Mutants of a nanobody against a plasmid stabilization system protein

The target is a plasmid stabilization system protein, or possibly one domain of it: MTWLVNFSAQAEKFLKQQRIPKDIIYRLIQKALMKFRGERININLKKLGGVWEGFYRIRKGKVRIMAEFNFDNASVYIEVIDWRGNAYKS

The starting binder is a nanobody of 117 residues: QLQLVESGGGLVQAGGSLRLSCTASGSMFRMGWFRQGPGKEREFVAVINLATGNTYYVDSVKGRFTISRDNAKNTLYLQMNSLKSEDTAVYYCAAFVLTPGGPKDYWGKGTRVTVSS

Co-folded model of the target and the binder:
Amino acid sequence: MTWLVNFSAQAEKFLKQQRIPKDIIYRLIQKALMKFRGERININLKKLGGVWEGFYRIRKGKVRIMAEFNFDNASVYIEVIDWRGNAYKS
Amino acid sequence: QLQLVESGGGLVQAGGSLRLSCTASGSMFRMGWFRQGPGKEREFVAVINLATGNTYYVDSVKGRFTISRDNAKNTLYLQMNSLKSEDTAVYYCAAFVLTPGGPKDYWGKGTRVTVSS
Repeated sequence: MTWLVNFSAQAEKFLKQQRIPKDIIYRLIQKALMKFRGERININLKKLGGVWEGFYRIRKGKVRIMAEFNFDNASVYIEVIDWRGNAYKS
Repeated sequence: QLQLVESGGGLVQAGGSLRLSCTASGSMFRMGWFRQGPGKEREFVAVINLATGNTYYVDSVKGRFTISRDNAKNTLYLQMNSLKSEDTAVYYCAAFVLTPGGPKDYWGKGTRVTVSS
């Protein structure tokens, strides 16, 4: 994969504090990109709209990822990583 | 306590142009414009991600409207060209802020745009 992946300050802090390796995030992004190419991939991926236009939500276990995919420049920006159910209900 | 103040609305002839402004106090990472026509629900118009500069538009305004941000002035703009009567609406500025409880959206009071034929 030649896509660039960047992380917001919030996402970096969350991964460090929760001791989640970035490799897990890279694998999820790879799966999302495979699904965008039309491959049959098992991933919890939802396109968002409105204020979140351009973003996708990816869920794996208790973790939620909100990421912006830019197909023009092959880049992904990880805006938010948080816990499902905990942050979502607030 | 994020406050958004819109300006620049008014009456304009079809085919004309207006530039909307939204001044925000504080830091946000995403901002956008939404609009509500008479008897209609609020609809998405345009959004910009301030971290990446990427912009997104509803199809009906692509090529006519341009969203931009002046970070030095903390001001969001919507340049509206080739205006049509169906663009008549109250335009709202919106901002997204990350909080410990998750993302929060904030809205201005709106600025009215009327496009006469």

All structures and outcomes here are computed, and none has been measured. Numbering runs sequentially along each chain and follows no antibody scheme.

The site combines a target loop, Gly50 to Gly54, with strands carrying Phe55, Glu68, Asn70, Tyr77, Glu79 and Val80. At the start, binder Phe34, Phe96 and Trp107 gather around target Val51, while binder Phe29, Arg30 and Pro103 lie against target Trp52. Alongside, binder Asn49, Thr52, Asn54 and Tyr56 hydrogen-bond to target Glu68. Every mutation is in the binder, and each mutant is compared with the working design, the best so far.

R30Y+F96L ranks far lower than the start. Binder Arg30 normally hydrogen-bonds to the backbone of target Val51, a residue that binder Phe96 also touches. The mutant cannot be placed reliably, and the two effects cannot be separated here.

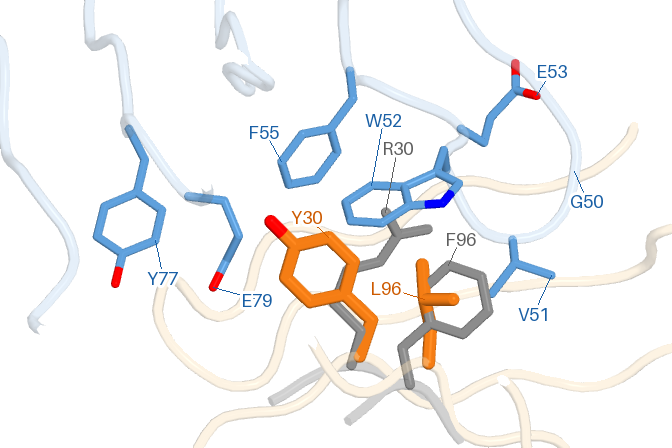
R30Y+F96L laid onto the earlier pose, with old side chains in gray, new ones in orange, and target residues including Val51, Trp52 and Phe55 in blue. Dashes in these pictures mark polar contacts in a single prediction; the discussion ignores those that don't recur across predictions.

N49H+Y56S is predicted to be deleterious. It replaces two hydrogen-bond partners of target Glu68, one of which, Asn49, also reaches target Glu79. Serine is probably too short to stand in for tyrosine, although the new geometry is uncertain.

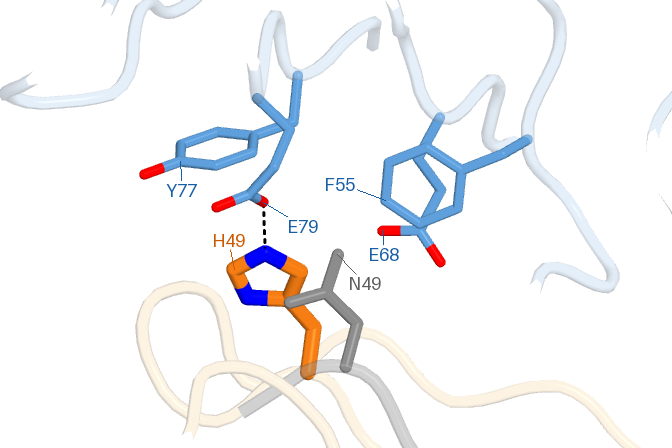
N49H beside target Phe55, Glu68, Tyr77 and Glu79.

With R30A alone, the modelled interaction gets much weaker. No dependable pose emerges, but alanine has neither the guanidinium that bonds to the target loop nor the long stem that lies against target Trp52 and Phe55.

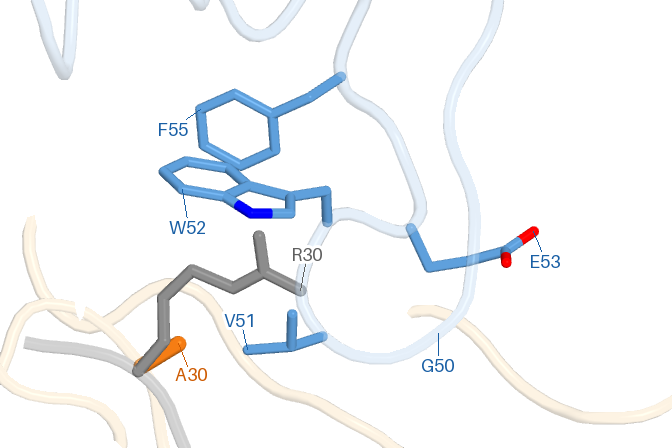
R30A with target Val51, Trp52 and Phe55.

N49E+T52K ranks far lower. Both original residues hydrogen-bond to target Glu68, and Thr52 also leans on target Tyr77. The mutant's placement is unresolved, but a new carboxylate near target Glu68 and Glu79 would plausibly be repelled.

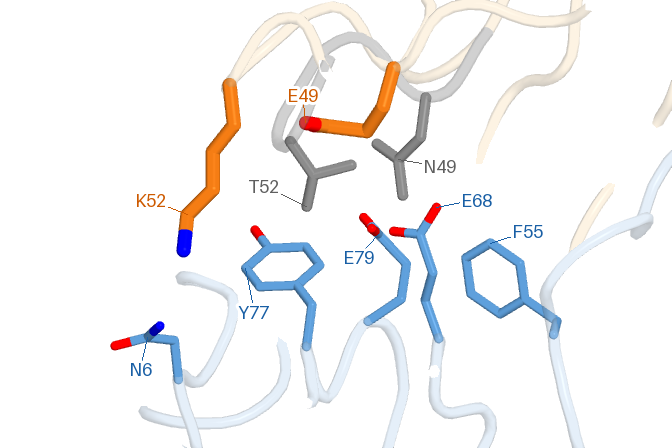
N49E+T52K near target Glu68, Tyr77 and Glu79.

R30N is predicted to impair binding. Asparagine can still donate hydrogen bonds, so the loss suggests that arginine's reach or charge matters. There is no trustworthy pose to check this against.

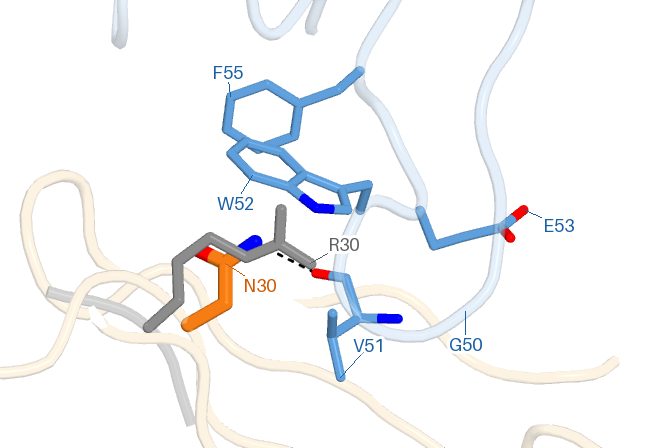
R30N beside target Val51, Trp52, Glu53 and Phe55.

G101H+P103Q is predicted to be beneficial and becomes the working design. Binder Gln103 keeps proline's contact with target Trp52, adds a hydrogen bond to it and reaches target Tyr88. That tyrosine also gains contact with binder Leu98 and a hydrogen bond to the backbone of binder Thr99. His101 only grazes target Ala87, where glycine had no steady partner.

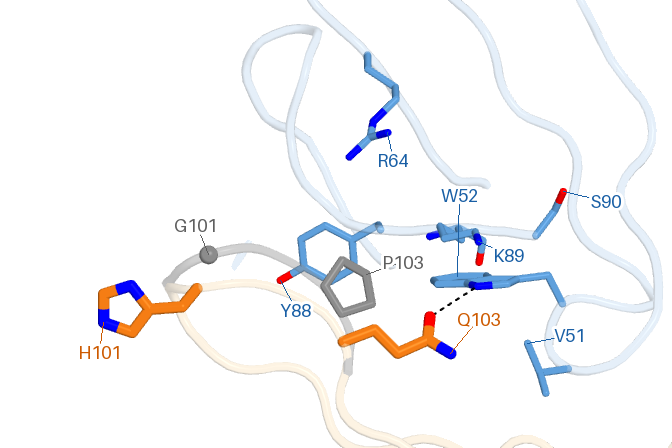
G101H+P103Q with target Trp52, Tyr88 and Lys89.

Q103P, which restores proline while keeping His101, ranks lower. Proline still meets target Trp52 and Tyr88, but the hydrogen bond to Trp52 disappears, as does the one from binder Thr99 to Tyr88. Those bonds probably explain glutamine's advantage in this background.

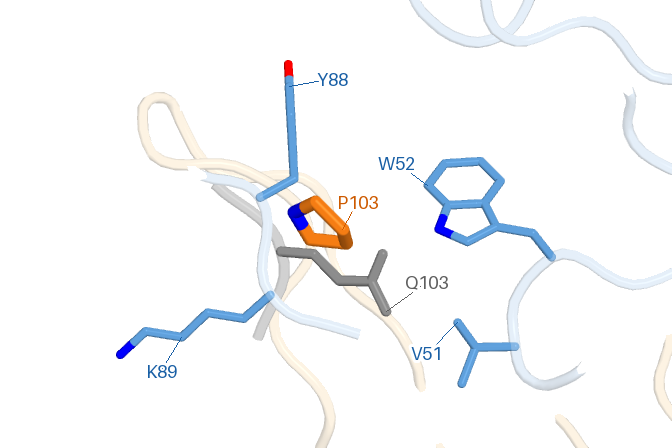
Q103P beside target Trp52 and Tyr88.

R30Y+N54R is predicted to be strongly deleterious. In the working design, Arg30 bonds to the backbone of target Val51 and Glu53 and forms a salt bridge with target Glu68, while binder Asn54 bonds to target Glu68 and Asn70. The mutant has no well-defined pose, and an arginine at 54 apparently cannot make up for what is removed.

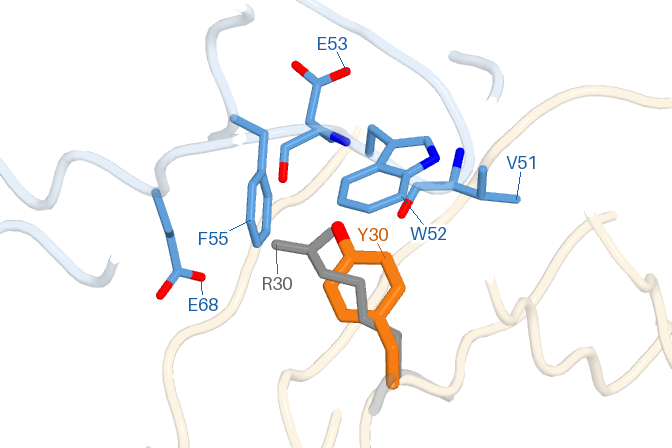
R30Y laid onto the earlier pose, near target Val51, Glu53, Phe55 and Glu68.

With A51V+G102L, the modelled interaction gets weaker. Valine touches target Tyr77 as alanine did, while leucine loses glycine's faint contact with target Asn86 to Tyr88. Some contacts appear elsewhere, but binder Phe29 leaves target Trp52 and Glu79, and binder Asn49 loses its bond to Glu79. These indirect losses may outweigh the gains.

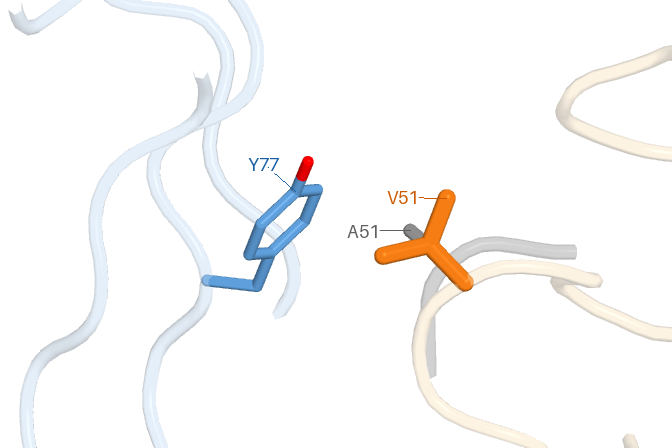
A51V next to target Tyr77.

T52E+N54Y ranks far lower. Two small binder residues that hydrogen-bond to target Glu68 give way to an acid and a bulky ring. Repulsion and crowding are reasonable guesses, since the complex is too uncertain to inspect.

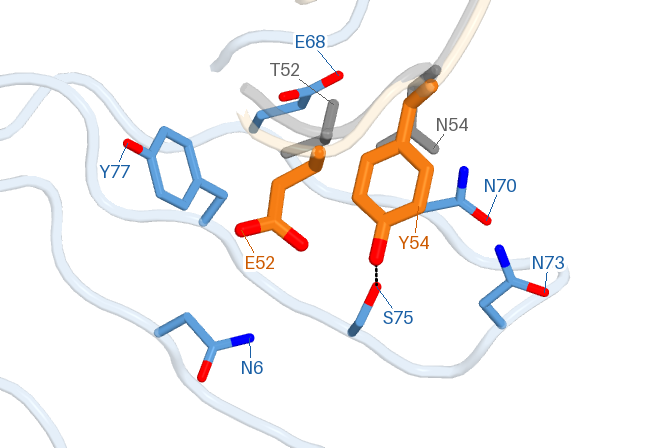
T52E+N54Y with target Glu68, Asn70 and Tyr77.

F96L+Q103P is predicted to improve binding and is carried forward, along with His101. Binder Leu96 touches both target Val51 and Trp52, where phenylalanine met only Val51. Binder Trp107 regains target Val51, and binder Leu98 trades target Trp52 and Tyr88 for Gln10. Because Q103P alone ranks lower in the same background, the credit goes to F96L. The smaller, branched side chain may let the target loop settle more snugly.

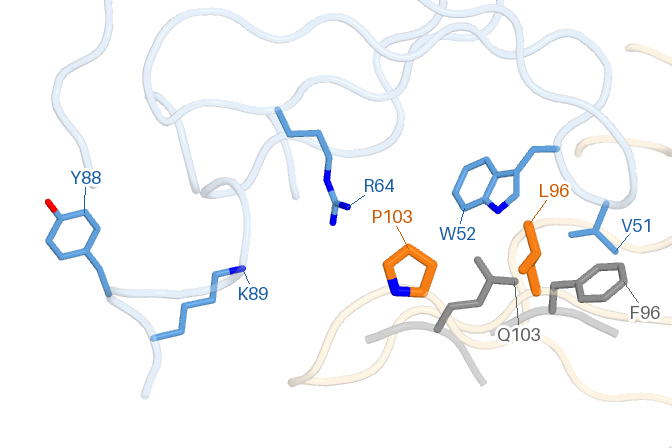
F96L+Q103P near target Val51, Trp52 and Tyr88.

P103L+K104E ranks far lower. Leu103 keeps target Trp52, adds target Val80 and Tyr88, and makes a backbone hydrogen bond with target Lys89, which Glu104 also touches. Binder Trp107 loses target Val51, but the contacts hardly explain so large a drop.

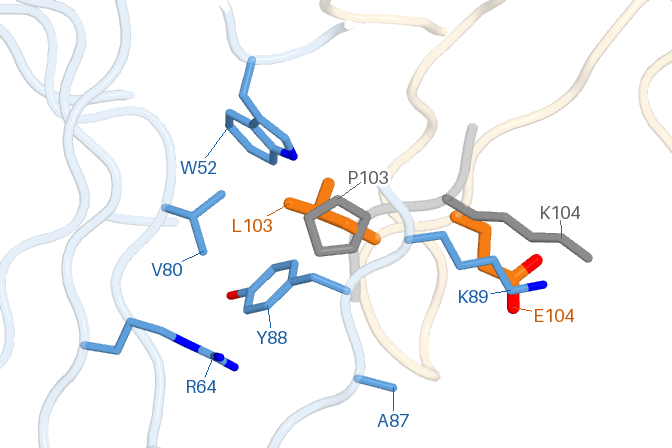
P103L+K104E with target Trp52, Val80, Tyr88 and Lys89.

Y56W ranks higher and joins the working design. Tryptophan lies against target Glu53, Gly54 and Glu68 just as tyrosine does, but without the hydrogen bond to Glu68. That bond is evidently dispensable, and the broader ring may cover this patch better.

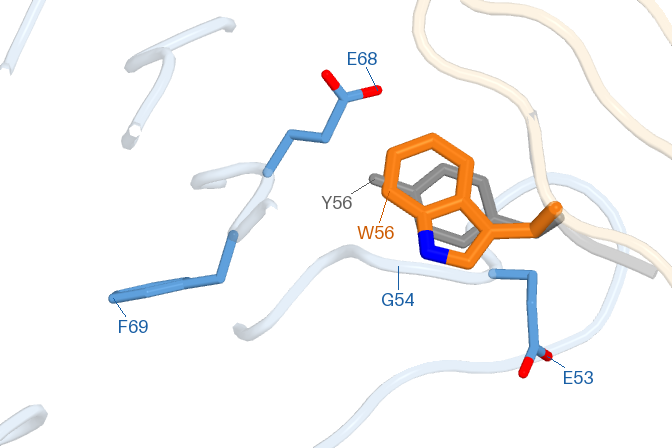
Y56W beside target Glu53, Gly54 and Glu68.

A51I+P103M is predicted to impair binding severely. Isoleucine retains target Tyr77, and methionine retains target Trp52 while adding Val80, so the contacts offer no clear cause. Both side chains are larger, and strain is one possibility.

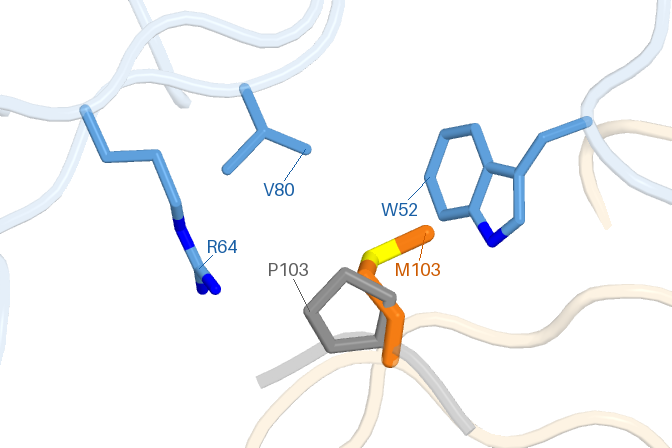
P103M with target Trp52, Arg64 and Val80.

With L96R+G102A, the modelled interaction gets much weaker. Binder Gly102 has no steady target partner, whereas Leu96 sits against target Val51 and Trp52. A charge in that hydrophobic cluster is the likelier problem, though it is not tested alone and the mutant cannot be positioned with confidence.

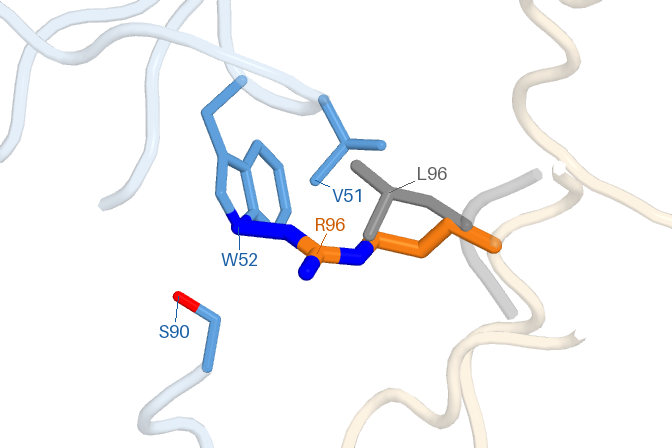
L96R near target Val51 and Trp52.

F29H+R30N is predicted to be strongly deleterious. His29 keeps target Glu79 but loses Trp52. Asn30 bonds to the backbone of target Val51, yet gives up arginine's bond to the Glu53 backbone, its contact with Phe55 and its salt bridge with Glu68. A short neutral donor seems able to do only part of arginine's job.

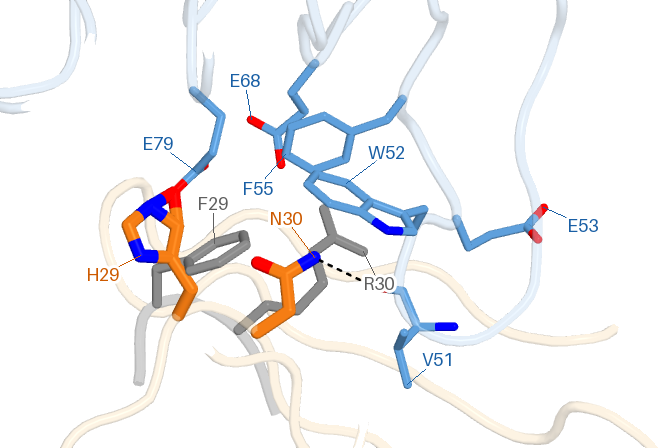
F29H+R30N with target Val51, Trp52, Glu68 and Glu79.

R30A, now in the current working design, again ranks far lower. Alanine touches target Trp52 and Phe55, but the salt bridge and backbone hydrogen bond are gone. The nanobody shifts and its hydrophobic contacts rearrange, with binder Leu96 leaving target Val51. This suggests that Arg30 holds the interface in register.

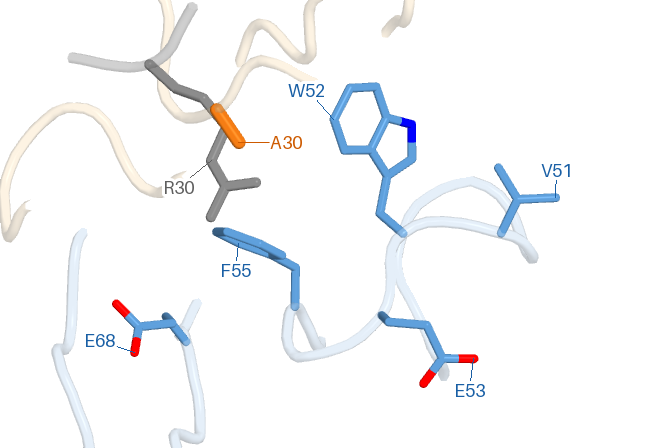
R30A beside target Trp52, Glu53, Phe55 and Glu68.

F29H+N54L is predicted to weaken binding greatly. The pose is unreliable, but leucine's side chain cannot reproduce asparagine's hydrogen bonds to target Glu68 and Asn70, and histidine may be a poorer partner than phenylalanine for target Trp52.

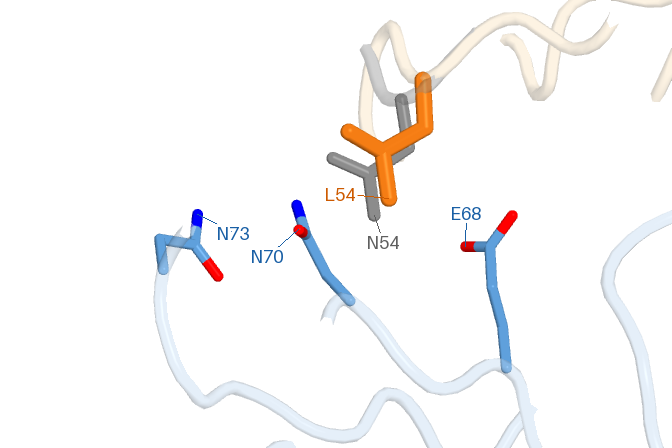
N54L with target Glu68, Asn70 and Asn73.

W56Y+H101R ranks lower. Tyrosine recovers its hydrogen bond to target Glu68, while Arg101 merely brushes target Lys89, where histidine brushed both Ala87 and Lys89. The result agrees with the earlier preference for tryptophan, although H101R may contribute.

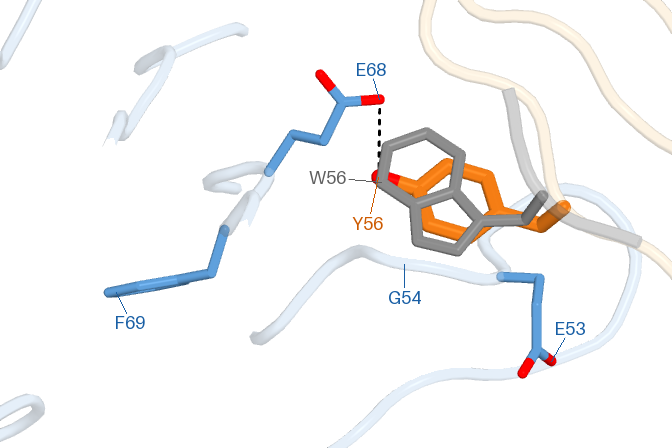
W56Y near target Glu53, Gly54 and Glu68.

The best design overall is Y56W+F96L+G101H, which ranks far higher than the start and has a moderately confident predicted interface. Its sequence is: QLQLVESGGGLVQAGGSLRLSCTASGSMFRMGWFRQGPGKEREFVAVINLATGNTWYVDSVKGRFTISRDNAKNTLYLQMNSLKSEDTAVYYCAALVLTPHGPKDYWGKGTRVTVSS

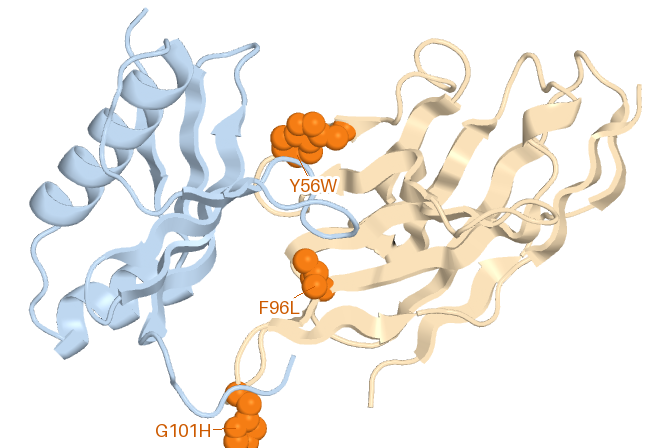
The whole final complex, with the target in pale blue, the binder in pale orange and the side chains of Y56W+F96L+G101H as orange spheres.

For this target, the predictions favor a binder that pairs a polar grip on target Glu68 with a close hydrophobic fit around target Val51 and Trp52. Binder Arg30 links the two regions, reaching both the acid and the loop backbone, and every mutant that replaces it ranks lower. Binder Asn49, Thr52 and Asn54 supply compact, neutral hydrogen-bond partners, although they are tested only in double mutants. At binder position 56, tryptophan's broad ring is preferred over tyrosine.

Around the target loop, the predictions favor binder Leu96 alongside Phe29, Phe34 and Trp107. Binder position 103 accommodates proline or glutamine, with glutamine ahead beside Phe96 and untested beside Leu96, while His101 has no separately established benefit. The changes to avoid, on the evidence of paired mutations, are acids at binder positions 49 or 52, a charge at 96, histidine at 29, bulkier residues at 51 or 54, and leucine or methionine at 103, even when they add contacts.